# A helical minibinder against a Nitrospirota signal peptidase I

The surface covered by the binder was a patch of strands and adjoining loops on signal peptidase I from an unclassified Nitrospirota bacterium. It combined an exposed stretch of backbone near the N-terminus with hydrophobic side chains and several arginines. All structures and changes in binding described here came from computer prediction, and none was measured at the bench.

Target sequence, possibly a single domain of the protein: MMKFFTLPFTGYSMYPCLKPGDRLIVRKVPPACLEVGDMIAVRNTYGRLMVHRLIKRIGLKCGMTKGDALLAPDPERVDLSKAAGKVELIVRRRRLISVASGPRSRFKRLYAALSRMGLTPGALEFKAKNVLKRILPFQKRVEPNQE

Starting binder, 94 residues: MSLVEQAPEIFRTIIRLIEAGVSPGVAENAISKLIFFLLRVAKNAKNREEYEKHEAFIVRLVDIVSDLKEGKITLEEVIEKLKEALEDWVEANG

Predicted complex (target, then binder):
């Protein structure tokens, strides 16, 4: 029997795939159906549901997760038998974004690899801002022509 | 029978289920199934205008589920909103 539930999403850890204010519809699936690249809902150590990307399976029951815009994977491994489900639908500004049928569904393993390596748009934006902050005191940084 | 023509019966079935006195969790799950059914309808839209019409119904249902889950509305209010959505669906789709 398929079961669904809704979650509000907050924060920027999955930017730009998930944005603050998104409402997520999550489908509960057997652990074997969770694939690398899925955005999965798992409970953290405080008992709250969080949504991060499954970036690696470790055997049949464990996985490694990461926020796409974060620099490092989550430090705790996830028991996939206790995952609440995977994100199937996003509602954003009165529009629907279907996770299952978008172009990314065919490339989710590649996107998971990019996320694991810190190469998503959110992670790259964070890294670029850090580089600019480190060199700003030595240059008149407000120059936009730095290519 | 087309997916558009099937939708009213699904609405009625869910309304009756909730009227029979189910938990909010059961109601949420039932409405979510309707949401995914209507997503199938929207994907079969013949043009963008028709897609956006069905999309608006889906977002409206997500609002209902979200409000129920957050405790902002009661199951009686859910029933009322579903009945209004059903009436609007029938009018909009013949």
């Amino acid at each position: 029997m398929m079961k669904f539930f809704t979650l509000p999403f907050t924060g920027y850890s999955m930017y730009p795939c998930l944005k603050p204010g998104d409402r997520l519809i999550v489908r509960k699936v057997p652990p074997a159906c969770l694939e690398v690249g899925d955005m999965i809902a798992v409970r953290n150590t405080y008992g709250r549901l969080m949504v991060h990307r499954l970036i690696k399976r470790i055997g049949l029951k464990c996985g490694m997760t990461k926020g796409d815009a974060l620099l490092a994977p989550d430090p705790e491994r996830v028991d996939l038998s206790k995952a609440a489900g995977k994100v199937e639908l996003i509602v954003r500004r009165r529009r629907l974004i279907s996770v299952a049928s978008g172009p990314r569904s065919r490339f989710k393993r590649l996107y998971a690899a990019l996320s694991r390596m810190g190469l998503t748009p959110g992670a790259l934006e964070f890294k670029a801002k850090n580089v600019l902050k480190r060199i700003l005191p030595f240059q008149k940084r407000v120059e936009p022509n730095q290519e | 029978m087309s997916l558009v023509e099937q939708a009213p019966e699904i609405f009625r079935t869910i309304i009756r289920l909730i009227e029979a006195g189910v938990s909010p969790g059961v109601a949420e799950n039932a409405i979510s199934k309707l949401i995914f059914f209507l997503l199938r309808v929207a994907k079969n839209a013949k043009n963008r205008e028709e897609y956006e019409k069905h999309e608006a119904f889906i977002v409206r249902l997500v609002d209902i589920v979200s409000d129920l889950k957050e405790g902002k509305i009661t199951l009686e209010e859910v029933i009322e909103k579903l009945k209004e959505a059903l009436e609007d669906w029938v009018e909009a789709n013949g």

The binder met the target with its second and third helices. Helix 2 lay along target F4, F5 and T6 and reached I25 and L89. Helix 3 ran from target R95 and L96, across V91, to R23 and T6. Each mutant was built on the current lead, initially the starting binder, and compared with it.

## Helix 3 and the target's arginines

With D63->Y, predicted affinity fell. The aspartate had formed salt bridges with target R23 and R94, whereas the tyrosine rested against R23 and V91. Binder S66 and E70 picked up polar contacts with R23, but these apparently did not replace a carboxylate placed between the arginines.

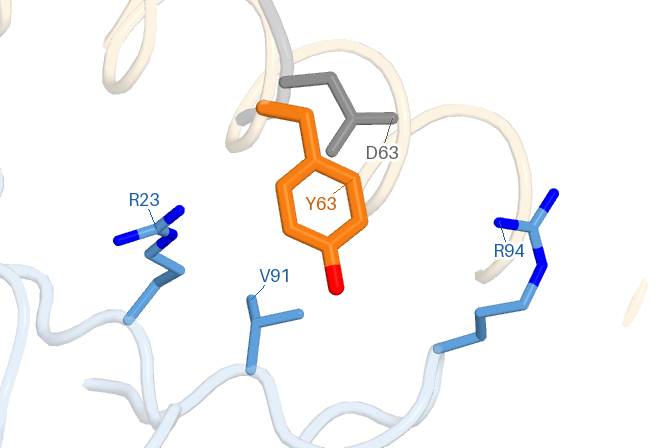
D63->Y beside target R23, V91 and R94, with the old side chain in gray, the new one in orange and target residues in blue. These views use one predicted model apiece and draw its polar contacts as dashes; the text goes by what most predictions agree on, which may be fewer bonds.

The combination of E52->D, E55->D, I58->K and S66->T was predicted to diminish binding sharply. No reliable binding position emerged. In the current lead, E55 had paired with target R95 and hydrogen-bonded to the backbone of L96, while I58 lay against the L96 side chain. E52 and S66 had only grazed the target. A shorter acid at 55 or a charge beside L96 could have been costly, but the effects could not be separated.

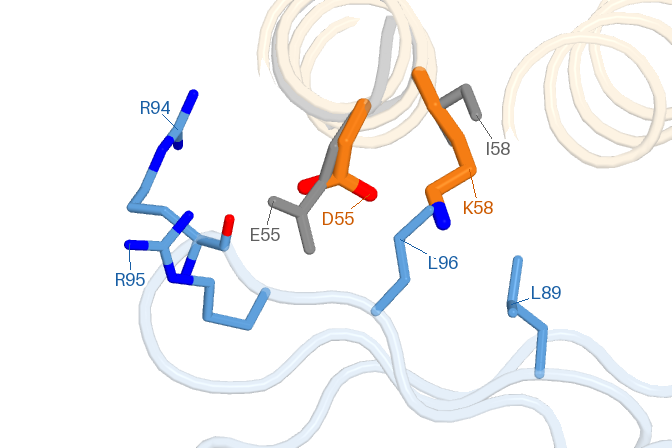
E55->D and I58->K near target L89, R94, R95 and L96, with the mutant overlaid on the earlier pose.

## Across both helices

Predicted affinity dropped steeply for the mutant carrying N29->E, K33->L, I58->V and D63->L. The model could not place it with confidence. Binder N29 had hydrogen-bonded to the backbone of target F4, and K33 had leaned on that residue. The replacements also shortened the side chain facing target L96 and removed the acid facing R23 and R94, so several causes were possible.

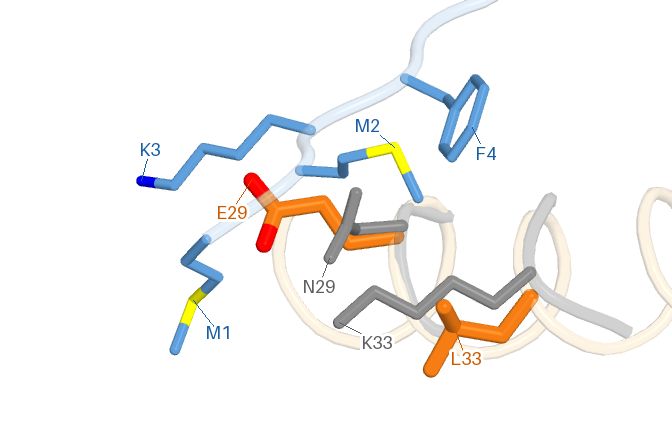
N29->E and K33->L near target M1, M2, K3 and F4, with the mutant superimposed on the earlier pose.

Next came N29->I, F36->N, K69->G and E70->D, and predicted affinity was far lower. The binding mode again became uncertain. Binder F36 had touched target F4, I25, E88 and L89, while E70 had no lasting partner. N29 and K69 had hydrogen-bonded to the target backbone at F4 and T6, which neither isoleucine nor glycine can do through a side chain. No single replacement could be blamed.

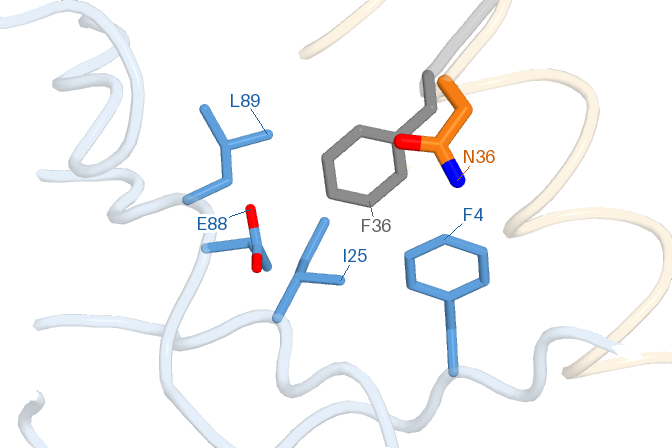
F36->N among target F4, I25, E88 and L89, with the mutant placed on the earlier pose.

Together, V26->T, K33->L, F36->N and D63->L also caused a large fall in predicted affinity. There was no dependable complex to inspect. Binder V26 had made no stable target contact, but the other replacements altered both the packing around target F4 and the charge pairing with R23 and R94. The starting binder remained the current lead.

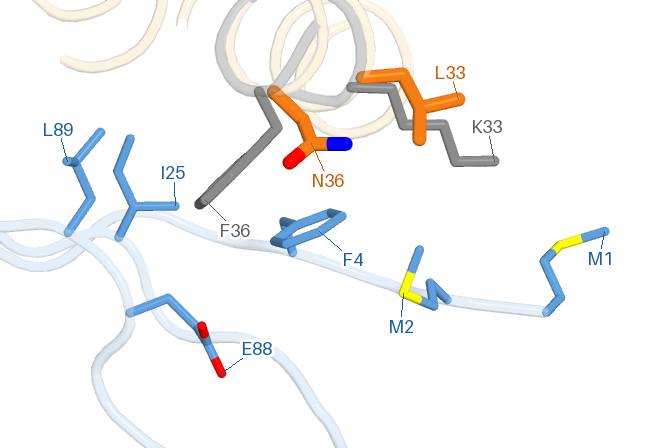
F36->N and K33->L near target M1, M2, F4, I25, E88 and L89, with the mutant overlaid on the earlier pose.

## The patch around target R95 and L96

On its own, E55->Y was predicted to diminish binding greatly. The glutamate had combined packing, a salt bridge to target R95 and a hydrogen bond to the L96 backbone, whereas the tyrosine mutant had no well-defined placement. A bulky, neutral ring probably could not reproduce the fit of a slender, flexible acid.

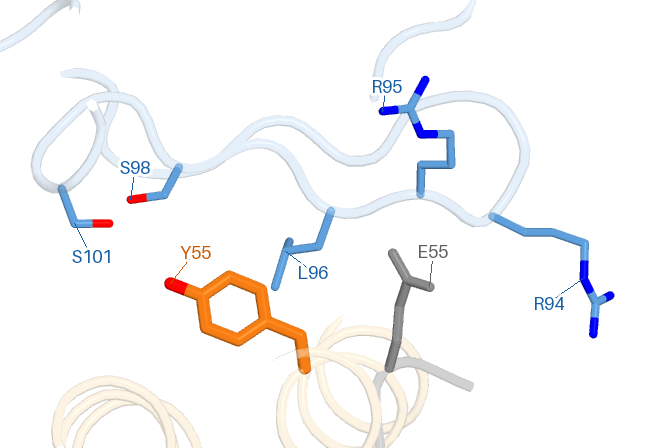
E55->Y near target R94, R95, L96, S98 and S101.

## The target's N-terminal strand

K33->E lowered predicted affinity. The lysine had lain against target F4, but the glutamate only brushed M1 and M2. Binder E28 and N29 also lost their hydrogen bonds to the target backbone. New contacts, from binder L39 to target L89 and from binder D67 to target R23, seemed insufficient to offset the looser hold on the strand.

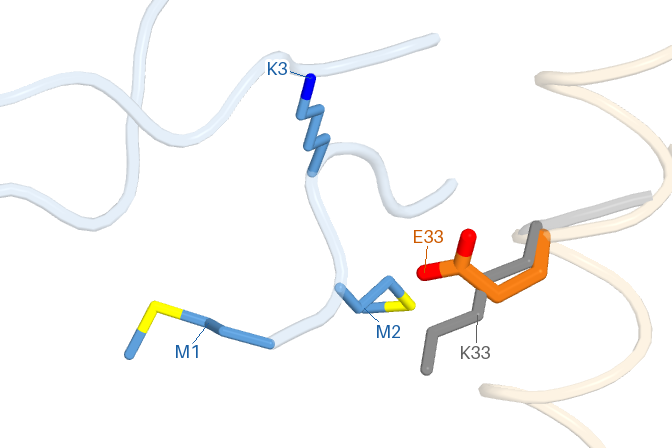
K33->E near target M1, M2 and K3, with the previous binder overlaid on the new pose.

Predicted affinity was essentially unchanged by K69->E. Like the lysine, the glutamate touched target T6 and hydrogen-bonded to its backbone, and it added a bond to the threonine side chain. Meanwhile binder S66 engaged target R23 and D63 let go of it. Reach and polarity appeared to matter more at position 69 than the sign of the charge. The replacement was not kept.

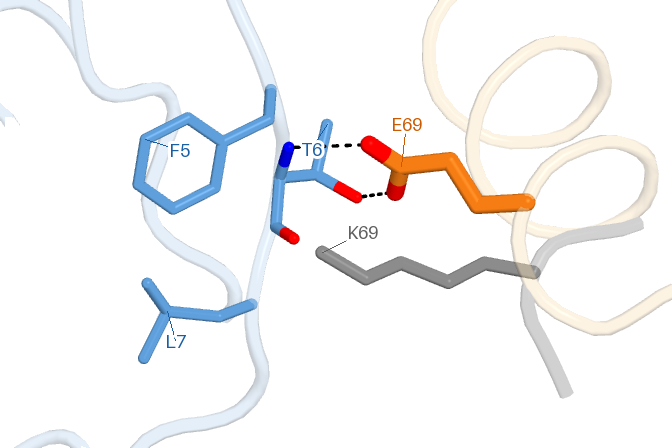
K69->E beside target F5, T6 and L7.

F36->L likewise left predicted affinity about level. The leucine retained target F4 and I25 but no longer reached E88 or L89. Binder L39 took over the L89 contact, and N29 engaged target M2 and K3. The aromatic ring thus seemed dispensable, although the current lead stayed as it was.

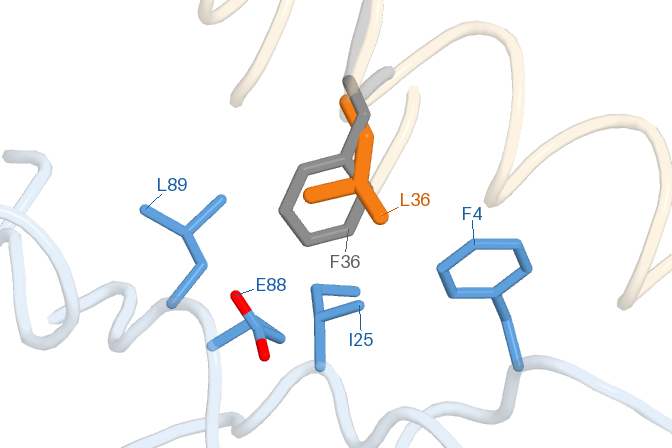
F36->L among target F4, I25, E88 and L89.

With S32->D, predicted affinity rose. The serine had simply rested on target F4, whereas the aspartate lay against F5 and hydrogen-bonded to both the backbone and side chain of T6. The binder shifted: E28 and N29 released the strand, L39 met target I25 and L89, and V62 met T6. A carboxylate can accept hydrogen bonds from a backbone amide and a threonine hydroxyl at once, which plausibly made a better anchor. This mutant became the current lead.

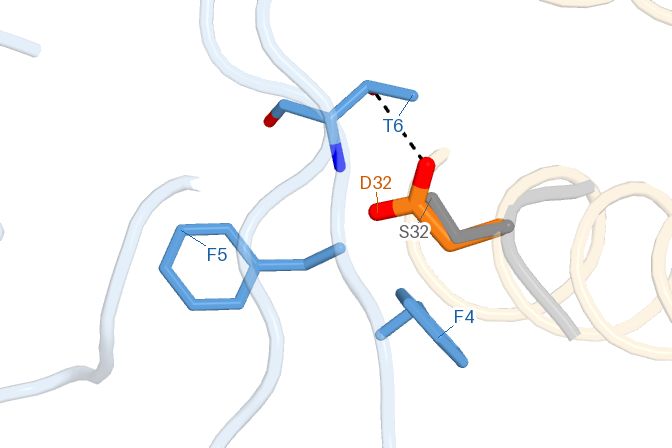
S32->D beside target F4, F5 and T6, with the previous binder overlaid on the new pose.

Predicted affinity was much lower after K69->V. In the shifted arrangement, the lysine had hydrogen-bonded to the backbone and side chain of target T6 and touched P8. The valine mutant could not be positioned reliably. Being short and nonpolar, valine presumably lacked the bonding ability that lysine and glutamate shared.

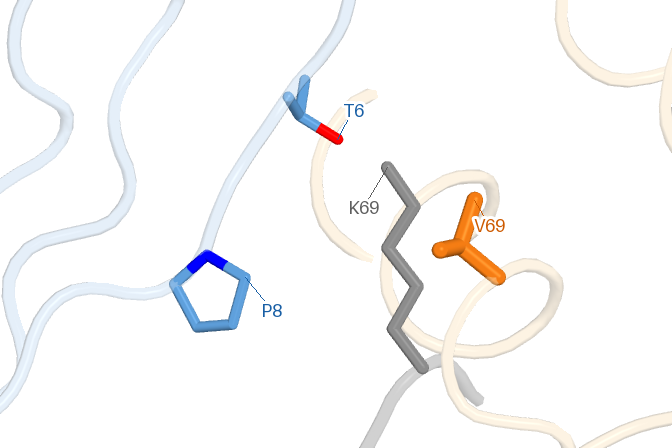
K69->V near target T6 and P8.

F36->S was predicted to boost binding. The phenylalanine had by now been lying against target M2 and F4. The serine still touched F4 and also hydrogen-bonded to its backbone, which the ring could not do. Binder V59 gained target L96 and V62 gained I25, while L39 lost I25. Since leucine had earlier made little difference, the benefit probably came from the hydroxyl's bond to the strand more than from losing the ring. The replacement was carried forward.

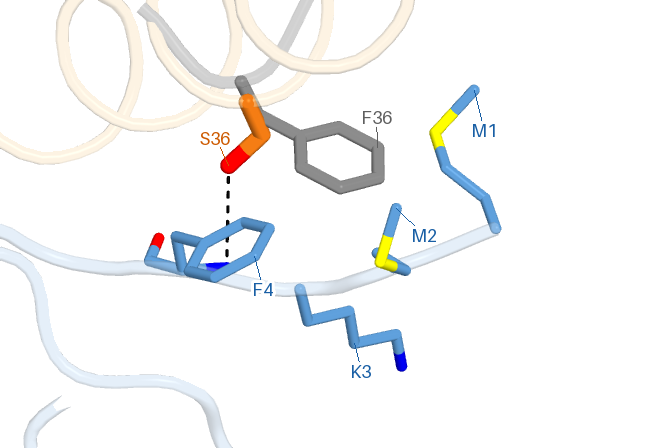
F36->S near target M1, M2, K3 and F4.

## Around target T6, P8 and R23

Predicted affinity was higher with L38->F, Y51->K, S66->V and E70->L combined. The valine kept the serine's contact with target R23 and extended to P8. The leucine stayed on P8 but gave up the glutamate's salt bridge to R23. Neither F38 nor K51 contacted the target consistently, and binder E55 and I58 lost some of their hold on target L96. Nonpolar cover for the proline ring was a plausible explanation, though no replacement was tested alone. All four entered the current lead.

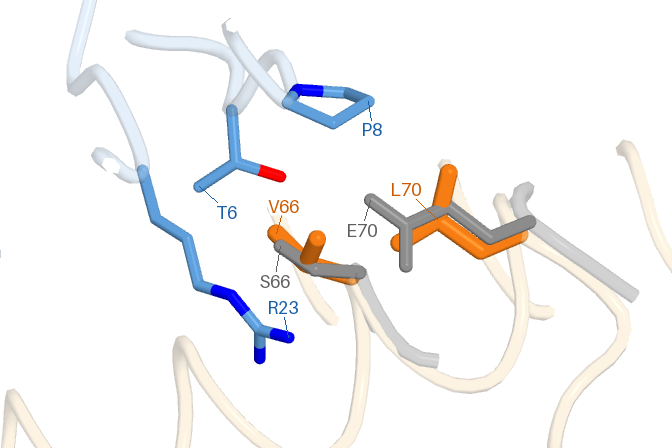
S66->V and E70->L beside target T6, P8 and R23.

K69->G sent predicted affinity sharply down. The lysine's hydrogen bonds to target T6 disappeared, and the glycine made no persistent contact. As with valine, this suggested a need for a long polar side chain, and glycine may also have destabilized the helix.

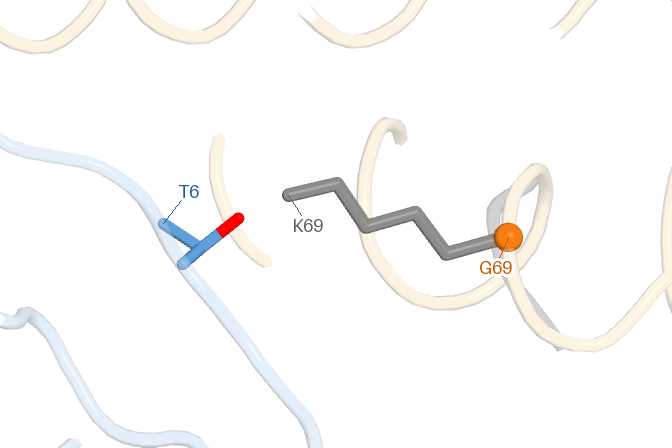
K69->G next to target T6.

## The hydrophobic center and its flanks

A large drop in predicted affinity followed V62->L. The valine had nestled among target T6, I25 and V91, while the leucine mutant yielded no trustworthy complex. Both residues are hydrophobic, so the likely problem was a longer side chain in an already snug space.

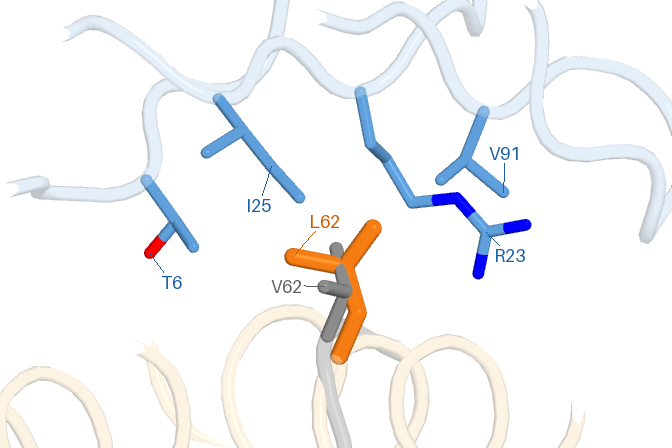
V62->L among target T6, R23, I25 and V91.

E55->V was also predicted to diminish binding substantially. The glutamate's only remaining contact had been with target L96, and the valine kept it, so local contacts did not explain the result. Farther along the helix, binder V66 lost target P8 and D67 lost its salt bridge to R23, perhaps reflecting a change in how the helix sat.

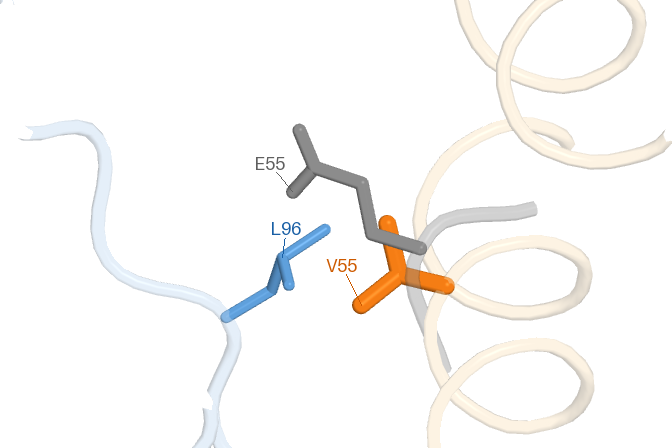
E55->V beside target L96.

When D32->S restored the original serine, predicted affinity fell a long way. The aspartate's hydrogen bonds to target T6 vanished, and the serine only skimmed F4, F5 and T6. Binder S36 lost its bond to the F4 backbone and K69 its bond to the T6 side chain, although I58 regained target L96. The aspartate therefore seemed to hold neighboring polar contacts in register.

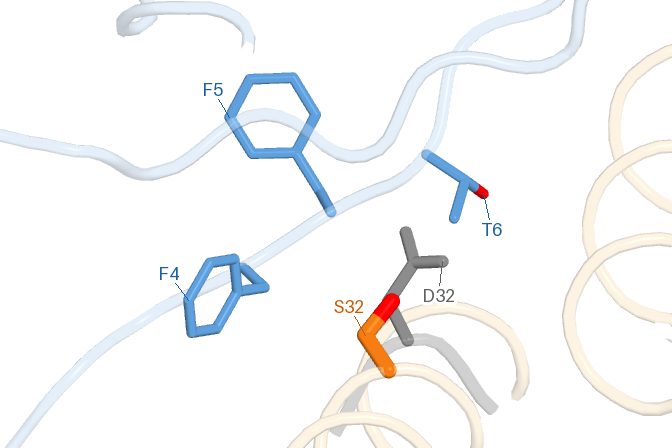
D32->S near target F4, F5 and T6.

## The resulting complex

The best design carried S32->D, F36->S, L38->F, Y51->K, S66->V and E70->L. Its predicted affinity was far higher than that of the starting binder, and its interface was modelled with confidence.

Final binder: MSLVEQAPEIFRTIIRLIEAGVSPGVAENAIDKLISFFLRVAKNAKNREEKEKHEAFIVRLVDIVVDLKLGKITLEEVIEKLKEALEDWVEANG

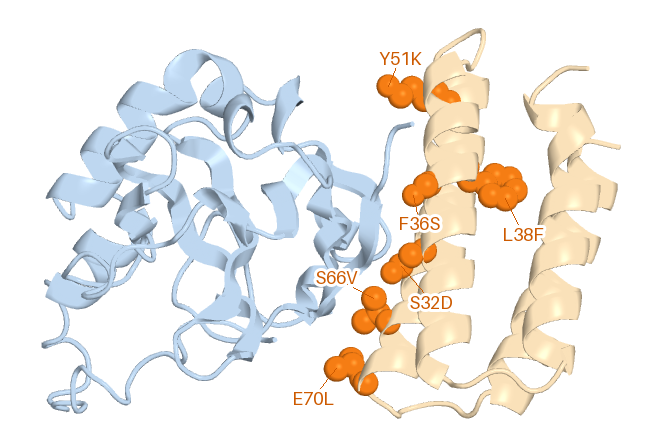
The whole final complex, with the target in pale blue, the binder in pale orange and side chains that differ from the start as orange spheres.

## What the target wants from a binder

The predictions favored polar side chains along the target's N-terminal strand. Aspartate at binder position 32 and a long polar residue at 69 both hydrogen-bonded to target T6, while serine at 36 bonded to the F4 backbone. Lysine served at 69, and glutamate did about as well in the starting binder.

Beside the strand, they favored close nonpolar packing, with valine at binder position 62 fitted among target T6, I25 and V91. Binder L39 covered target F4 and L89, and V59 covered V91 through L96. Binder V66 and L70 covered target P8, though they were supported only as part of a group. Acids completed the interface, with binder D63 and D67 pairing with target R23 and E55 lying against L96.

The predictions argued against valine or glycine at binder position 69, leucine at 62, tyrosine or valine at 55, and serine in place of aspartate at 32. To a lesser degree, and in the starting binder, they also disfavored tyrosine at 63 and glutamate at 33.